# Designing a minibinder against HemS

The target is the bacterial hemin transport protein HemS, or possibly one domain of it. The binding site covers several strands and their neighbouring loops and helices, mixing hydrophobic patches with charged side chains.

Target sequence: MLKVVNVLEDASEKNIPIMVFVGNRGIIQIHTGNVKKTLWHQQWFNVMDPDFNLHLDVTKIAEAWIVKKPTEDGEVTAIEVFNKEGDFIVQFFGKRKPGIPELQEWKDLVAELEK

Starting binder, 94 residues: SQLNDRPYRTTVSPLGDADPARVRAAERRAAIRSRAVDEIYRAVDRSGARSIGEKLRVAEAAYFRTKRRFRRRGIRVPISLAGALIDVLVAYGV

Modelled complex:
Amino acid sequence: MLKVVNVLEDASEKNIPIMVFVGNRGIIQIHTGNVKKTLWHQQWFNVMDPDFNLHLDVTKIAEAWIVKKPTEDGEVTAIEVFNKEGDFIVQFFGKRKPGIPELQEWKDLVAELEK
Amino acid sequence: SQLNDRPYRTTVSPLGDADPARVRAAERRAAIRSRAVDEIYRAVDRSGARSIGEKLRVAEAAYFRTKRRFRRRGIRVPISLAGALIDVLVAYGV
């Protein structure tokens, strides 16, 4: 639980741009960029950037897993977050673009948490 | 594309402390998920879909076909439609 937030805070502090995927039955939203302004309000961890708001209720997190996925541009290292019913909440990984592999700084950051 | 020549395969590890039984269960789910997403990705690739909208349309149809096939074999696909579509988009470098 706290490790999910720590990853986001560390990436923000180190200026490592990330990608954020959320979705449900009808939508997939993808955000790419640095996370600059973070704050807590009760159980909510919040990103309050000018063009990006993320509000994560940490009490809803039951599992978080590091998932390494193959892509046409190399392996990506995702952090996948699930509730107690096994429903997908959110997924994070390092910045990438078609033809550009995921940032090594992100891979290194996540690798330190596997210990 | 190089991904087409290899099975789609994910690996999973815990973020934080997890008991071994939970890790093994996650590994089993990841294996099933990998097989399901591989089928979906291959269906998209064989379709020749070029636009992202076409890829998502083909992937959705393939997801439900794969889910039905697995269910007939007594296997529950451990990923939602949204999760599977994200895996396919990520695989194509979105």

A short binder strand pairs with the target backbone at I66 and K68, and nearby binder L15 rests among mostly hydrophobic residues. The binder's first helix covers target W65 and forms salt bridges with target E63 and E80. Its third helix lies against target F21, I28 and F93.

All structures and binding effects described here come from computation rather than measurement. Each variant makes replacements in the reference, the best binder so far.

## Around target E72 and the hydrophobic patches

Problem: After replacing Q with P at position 2 and Y with F at position 92, does binding go down?

Solution: No, predicted binding goes up, and this variant becomes the reference. Binder Q2 has no stable contact and Y92 rests against target E72, whereas P2 and F92 each just graze E72. Binder S1 and L89 lose their packing, so the contacts do not explain the gain.

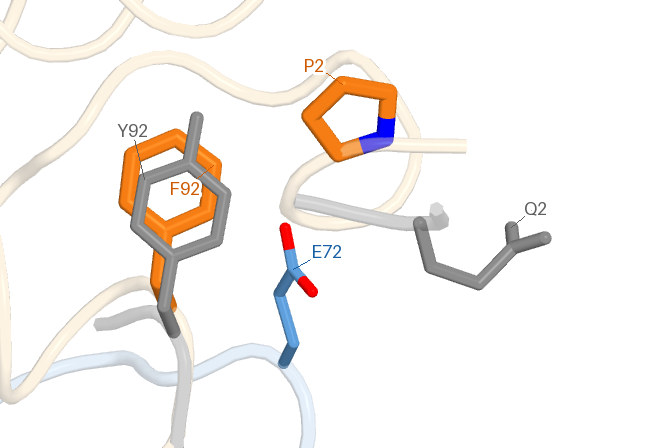
Q to P at position 2 and Y to F at position 92 near target E72, with old side chains overlaid in gray, new ones in orange and the target in blue. In every panel, a dashed line is a polar contact in that particular model; the text goes by what most predictions agree on, which may be fewer bonds.

Problem: Is the variant with V to I at position 23, L to Y at position 85 and I to F at position 86 worse than the reference?

Solution: Yes, it is predicted to bind far worse, and is dropped. Binder position 23 leaves target W65, while 85 stays on target I28. Binder F86 keeps target F21 but trades I28 for Q91 and F93, and binder V90 loses target F21 and F93. The larger rings may crowd the third helix, though no replacement is isolated.

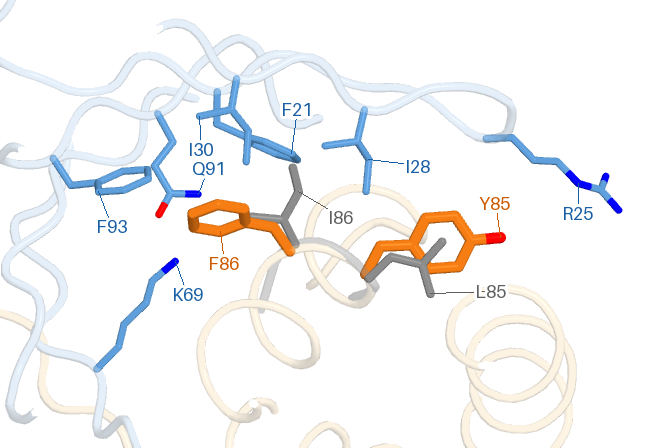
I to F at position 86 and L to Y at position 85, near target F21, I28, Q91 and F93.

Problem: A quick check on L to F at position 15 with R to V at position 22: gain, loss, or wash?

Solution: A large predicted loss, so the reference stands. Binder F15 keeps leucine's contacts with target V4, A64, I66, I79 and L113, but loses K3. Binder position 22 gives up its salt bridge with target E63 and packs against W65. The lost charge pair, the bulkier ring or both could be responsible.

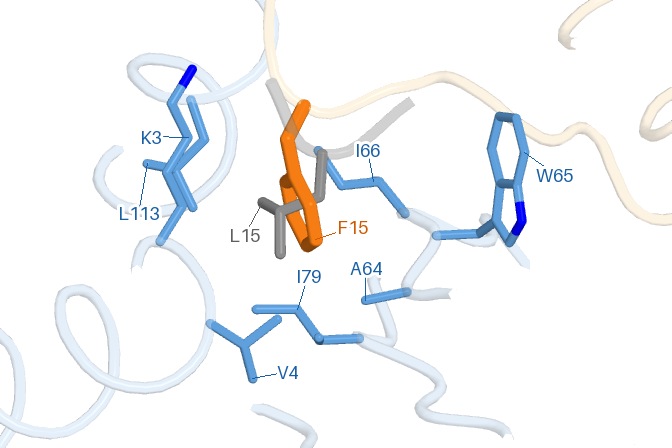
L to F at position 15, among target V4, A64, I66, I79 and L113.

## The first helix and the approach to the strand

Problem: Does E to R at position 27 gain or lose affinity?

Solution: It gains predicted affinity and is carried forward. Neither side chain makes lasting contact with the target. Elsewhere, binder S13 gains packing against target E114, and binder G16 and R22 gain hydrogen bonds to the backbones of target L113 and A62, respectively. The effect seems indirect, perhaps through the altered charge of the first helix.

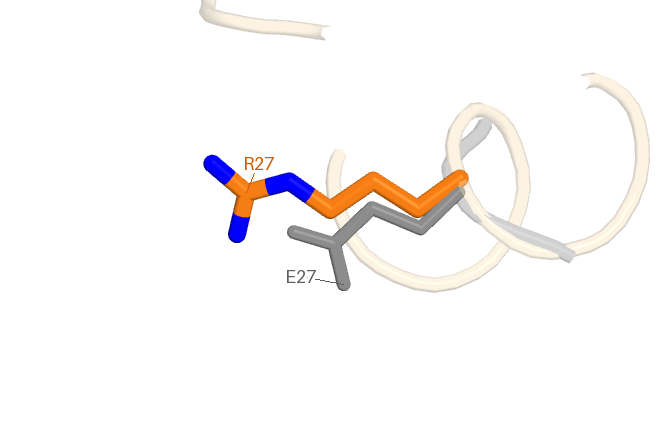
E to R at position 27, with no target residue near enough to draw.

Problem: With T to I at position 10, R to S at position 73 and F to Y at position 92, does the binder hold on any differently?

Solution: Not really; the modelled hold is about the same, and the reference stays. Binder I10 lies against target V67 and K69, as threonine does, and binder position 73 has no stable contact either way. Binder position 92, packed against target E72 in the current reference, now only brushes it. Binder S13 loses its packing against target E114.

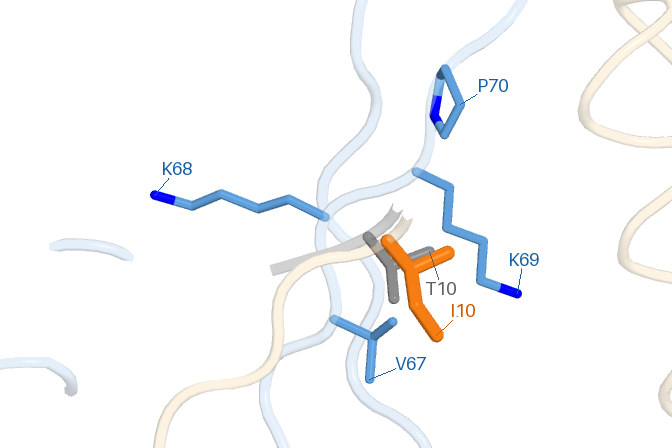
T to I at position 10, beside target V67, K68, K69 and P70.

Problem: After T to I at position 10, Y to L at position 41 and F to Y at position 92, does binding fall?

Solution: No, predicted binding rises, and all three replacements enter the reference. Binder positions 10 and 92 behave as in the previous variant. Binder position 41 loses its hydrogen bond to target E72, while binder L89 regains target I28. The comparison points toward L41, but the previous variant also alters position 73, so the credit is uncertain.

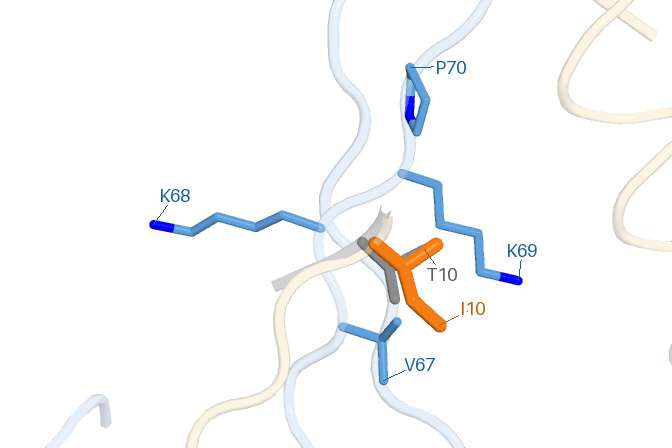
T to I at position 10, with target residues V67 through P70.

## The paired strand and the flanking loops

Problem: Is the variant with L to V at position 15 and A to S at position 82 worse at binding?

Solution: No, it is predicted to be roughly equivalent, and is not kept. Binder V15 loses target V4 and I79 but picks up W65. Binder S82 sits against target G23 and N24, as alanine does. A smaller aliphatic residue seems tolerable at position 15, at least in this pairing.

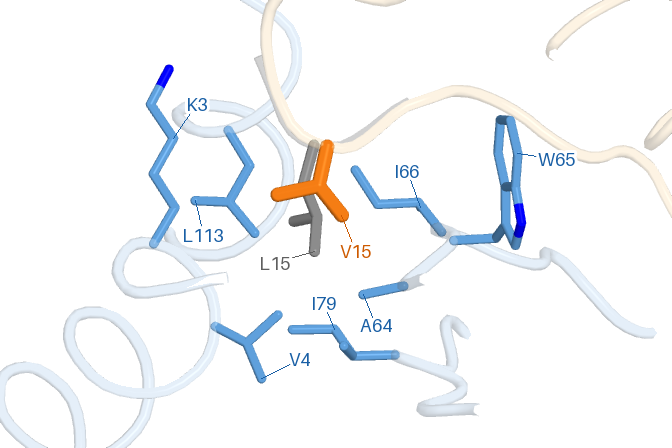
L to V at position 15, among target K3, A64, W65, I66 and L113.

Problem: G to A at position 93: gain, loss, or wash?

Solution: A predicted wash, so glycine stays. Binder G93 only skims the target's loops, whereas A93 packs against target E72 and D73 and makes a backbone hydrogen bond to target R96. Added contacts near the chain's end bring no evident benefit.

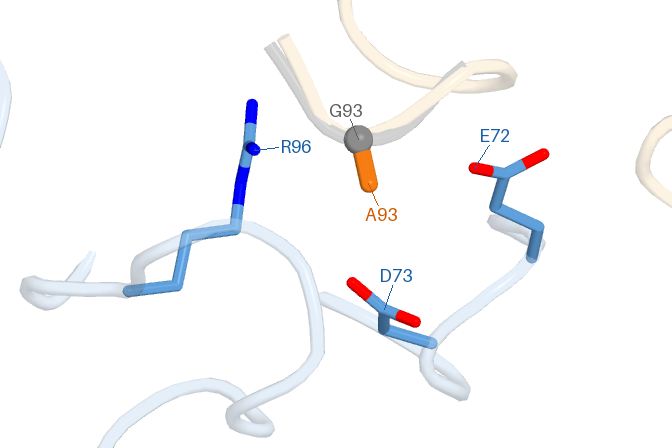
G to A at position 93, near target E72, D73 and R96.

Problem: Does S to A at position 13 gain or lose affinity?

Solution: Neither; computed affinity is about conserved, and serine stays. Binder A13 loses the hydrogen bond to target E114 but still packs there and keeps its backbone pairing with target I66. Binder V12 loses target V67. The serine hydroxyl appears dispensable.

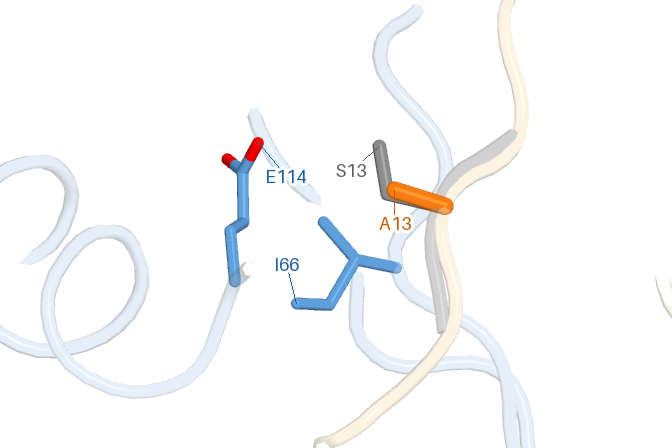
S to A at position 13, beside target I66 and E114.

Problem: If we swap D to Q at position 17, does the binder's hold change?

Solution: Not appreciably in the prediction, and the reference stands. Binder D17 grazes target K115, while Q17 has no settled partner. Binder L15 gains target W65, and binder S13 loses packing against target E114. This peripheral charge probably contributes little.

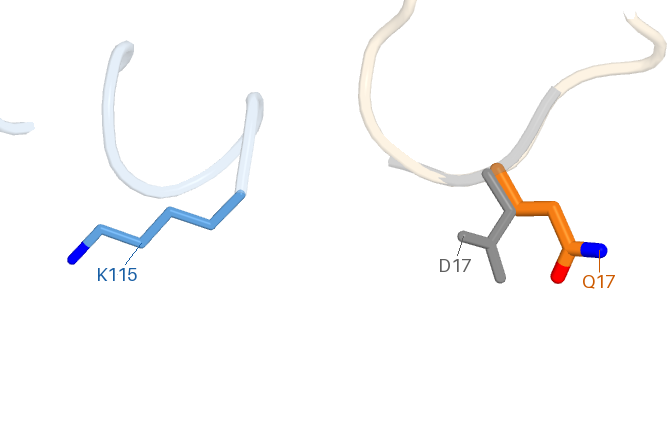
D to Q at position 17, near target K115.

Problem: After V to I at position 23 alone, does binding go down?

Solution: No, predicted binding stays level, and valine is retained. Both side chains rest on target W65, which binder A18 now also touches. Although the reference has since changed, this suggests that the earlier loss involving I23 owes more to binder positions 85 and 86.

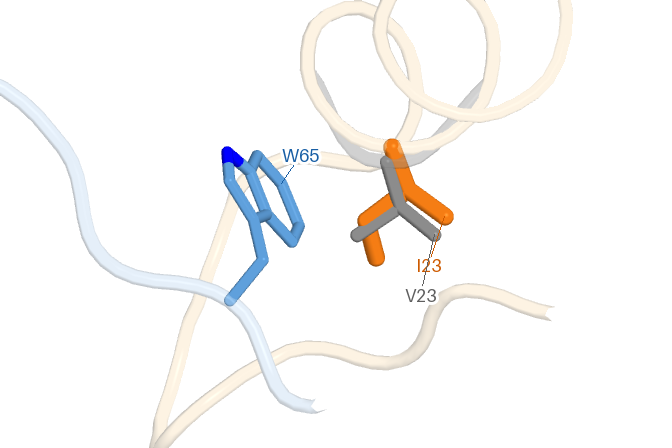
V to I at position 23, against target W65.

## Along the target strand from E63 to P70

Problem: Is the variant with L to F at position 3, Y to L at position 8 and I to M at position 86 worse than the reference?

Solution: Yes, it is predicted to be far worse, and is discarded. Binder F3 keeps target P70 and T71, and binder L8 keeps P70. Binder M86 adds target V22 and G23 to F21 and I28. Despite other new contacts, binder I10 loses target V67 and K69, hinting at a shifted loop. No single replacement can be blamed.

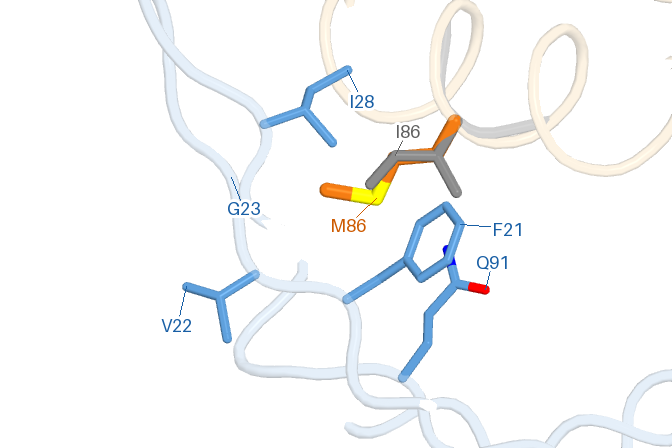
I to M at position 86, near target F21, V22, G23 and I28.

Problem: L to I at position 3, I to M at position 10 and S to D at position 13: gain, loss, or wash?

Solution: A large predicted loss, and none is kept. Binder I3 moves from target P70 and T71 to E72, while binder M10 keeps target V67 and K69. Binder D13 retains its backbone pairing and gains a salt bridge with target K68, but puts a negative charge beside target E114. Binder G16 also loses its bond to target L113. Repulsion is a plausible contributor, though it is not isolated.

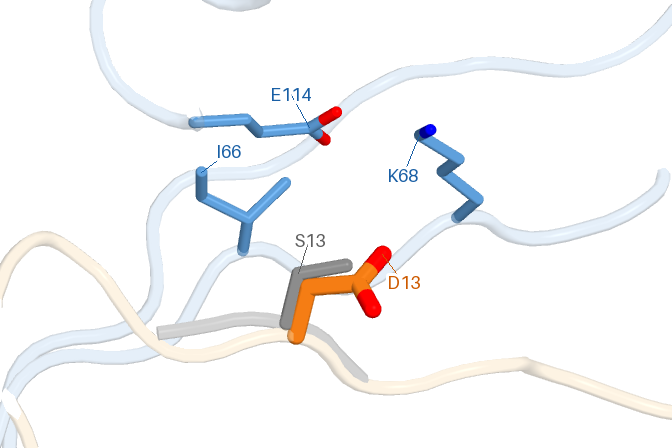
S to D at position 13, with target I66, K68 and E114.

Problem: Does Y to I at position 8 gain or lose affinity?

Solution: It loses predicted affinity, so tyrosine stays. Binder I8 still touches target P70, but binder L3, I10 and V12 lose target T71, V67 and W65, respectively. Aromatic rings often stack well on proline, and this one may position the whole segment. That also fits the loss in the variant containing L8.

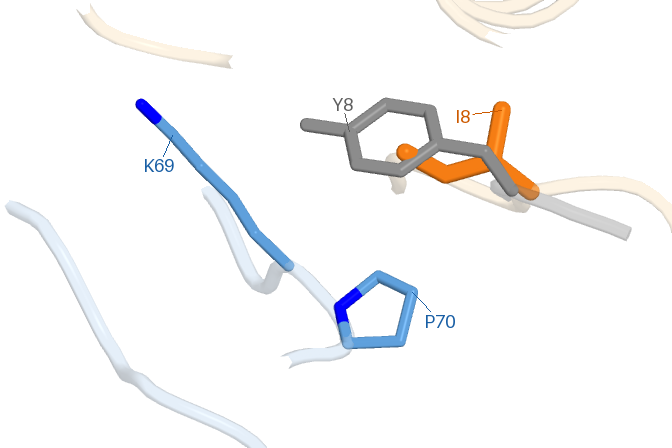
Y to I at position 8, beside target K69 and P70.

Problem: With V to I at position 12, K to R at position 67 and I to V at position 75, does the binder grip differently?

Solution: Not really; the expected grip is much the same, and the reference remains. Binder I12 covers target W65 and V67 as valine does, and binder positions 67 and 75 have no lasting target contact before or after. Binder S13 loses packing against target E114, and binder G16 loses its bond to target L113, so neither interaction looks essential.

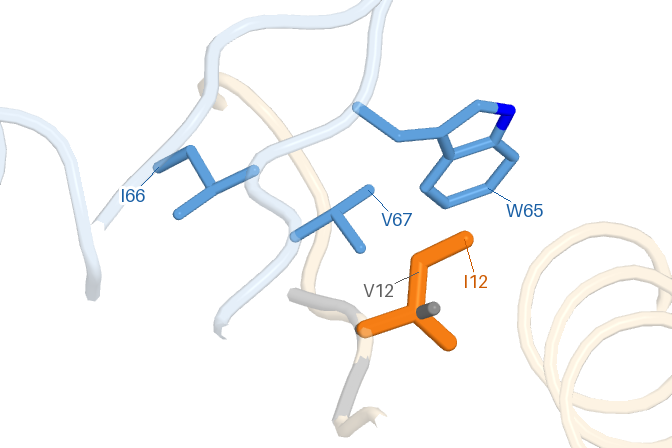
V to I at position 12, against target W65, I66 and V67.

Problem: After L to I at position 15, R to L at position 22 and A to E at position 91, does binding drop?

Solution: Yes, predicted binding drops, and the variant is set aside. Binder I15 trades target V4 and I79 for W65. Binder L22 loses the salt bridge with target E63, binder E91 loses the backbone bond with target E72, and binder L3 leaves target P70 and T71. Since the tolerated V15 has the same partners as I15, suspicion falls more on positions 22 and 91.

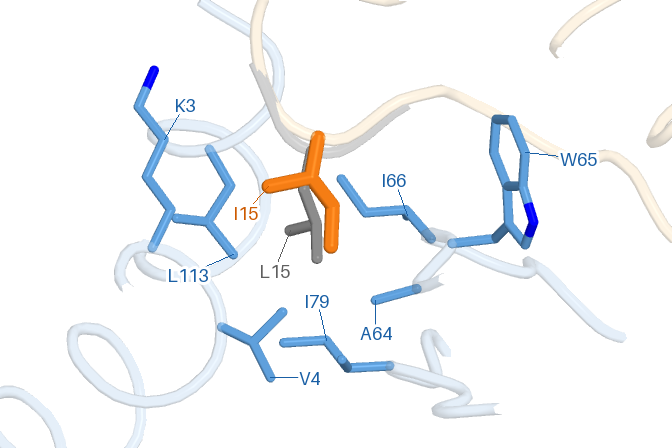
L to I at position 15, among target K3, A64, W65, I66 and L113.

Problem: Is the variant with D to N at position 87 worse at binding than the reference?

Solution: Yes, it is predicted to be worse, and aspartate stays. Binder D87 forms a salt bridge with target K69 despite lying near target E80. Neutral N87 offers K69 only a hydrogen bond, and binder I79 and V94 lose their contacts with target F88 and R96, respectively. The charge pair apparently outweighs the nearby repulsion.

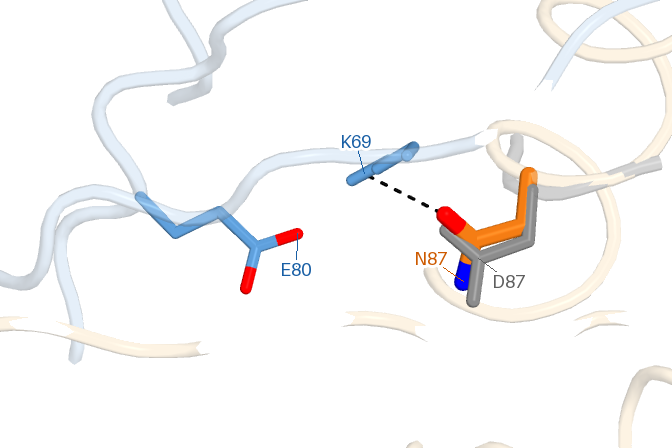
D to N at position 87, near target K69 and E80.

## The whole interface

The best design carries Q to P at position 2, T to I at position 10, E to R at position 27 and Y to L at position 41, with position 92 back to tyrosine. It is predicted to bind far better than the start, and its interface is modelled with confidence.

Final binder: SPLNDRPYRITVSPLGDADPARVRAARRRAAIRSRAVDEILRAVDRSGARSIGEKLRVAEAAYFRTKRRFRRRGIRVPISLAGALIDVLVAYGV

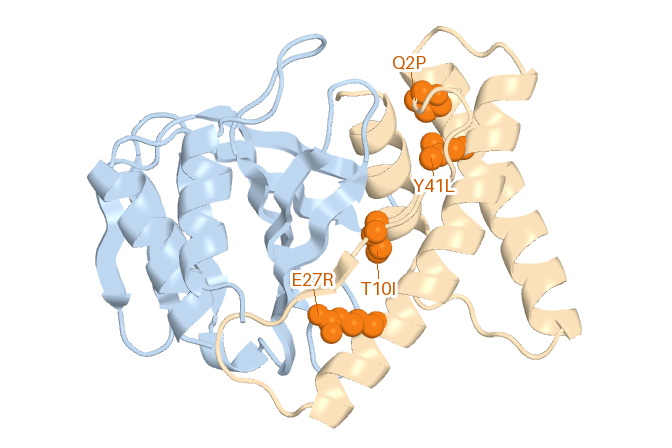
The final complex, with the target in pale blue, the binder in pale orange and side chains that differ from the start as orange spheres.

The predictions favor a binder that pairs its backbone at positions 11 and 13 with target K68 and I66, flanked by aliphatic side chains at 10, 12 and 15. Binder V23 covers target W65, and binder I86 and V90 cover the patch around target F21. Single replacements support tyrosine at 8 against target P70, aspartate at 87 against target K69, and arginine at 27, outside the direct interface. Arginine at 22, facing target E63, also looks worth keeping, though that evidence comes from combined replacements.

The predictions disfavor isoleucine at 8 and asparagine at 87. Less certainly, they argue against an acid at 13 or 91, aromatic rings at 85 and 86, and methionine at 86. They favor preserving the existing packing and charge pairs over simply adding contacts.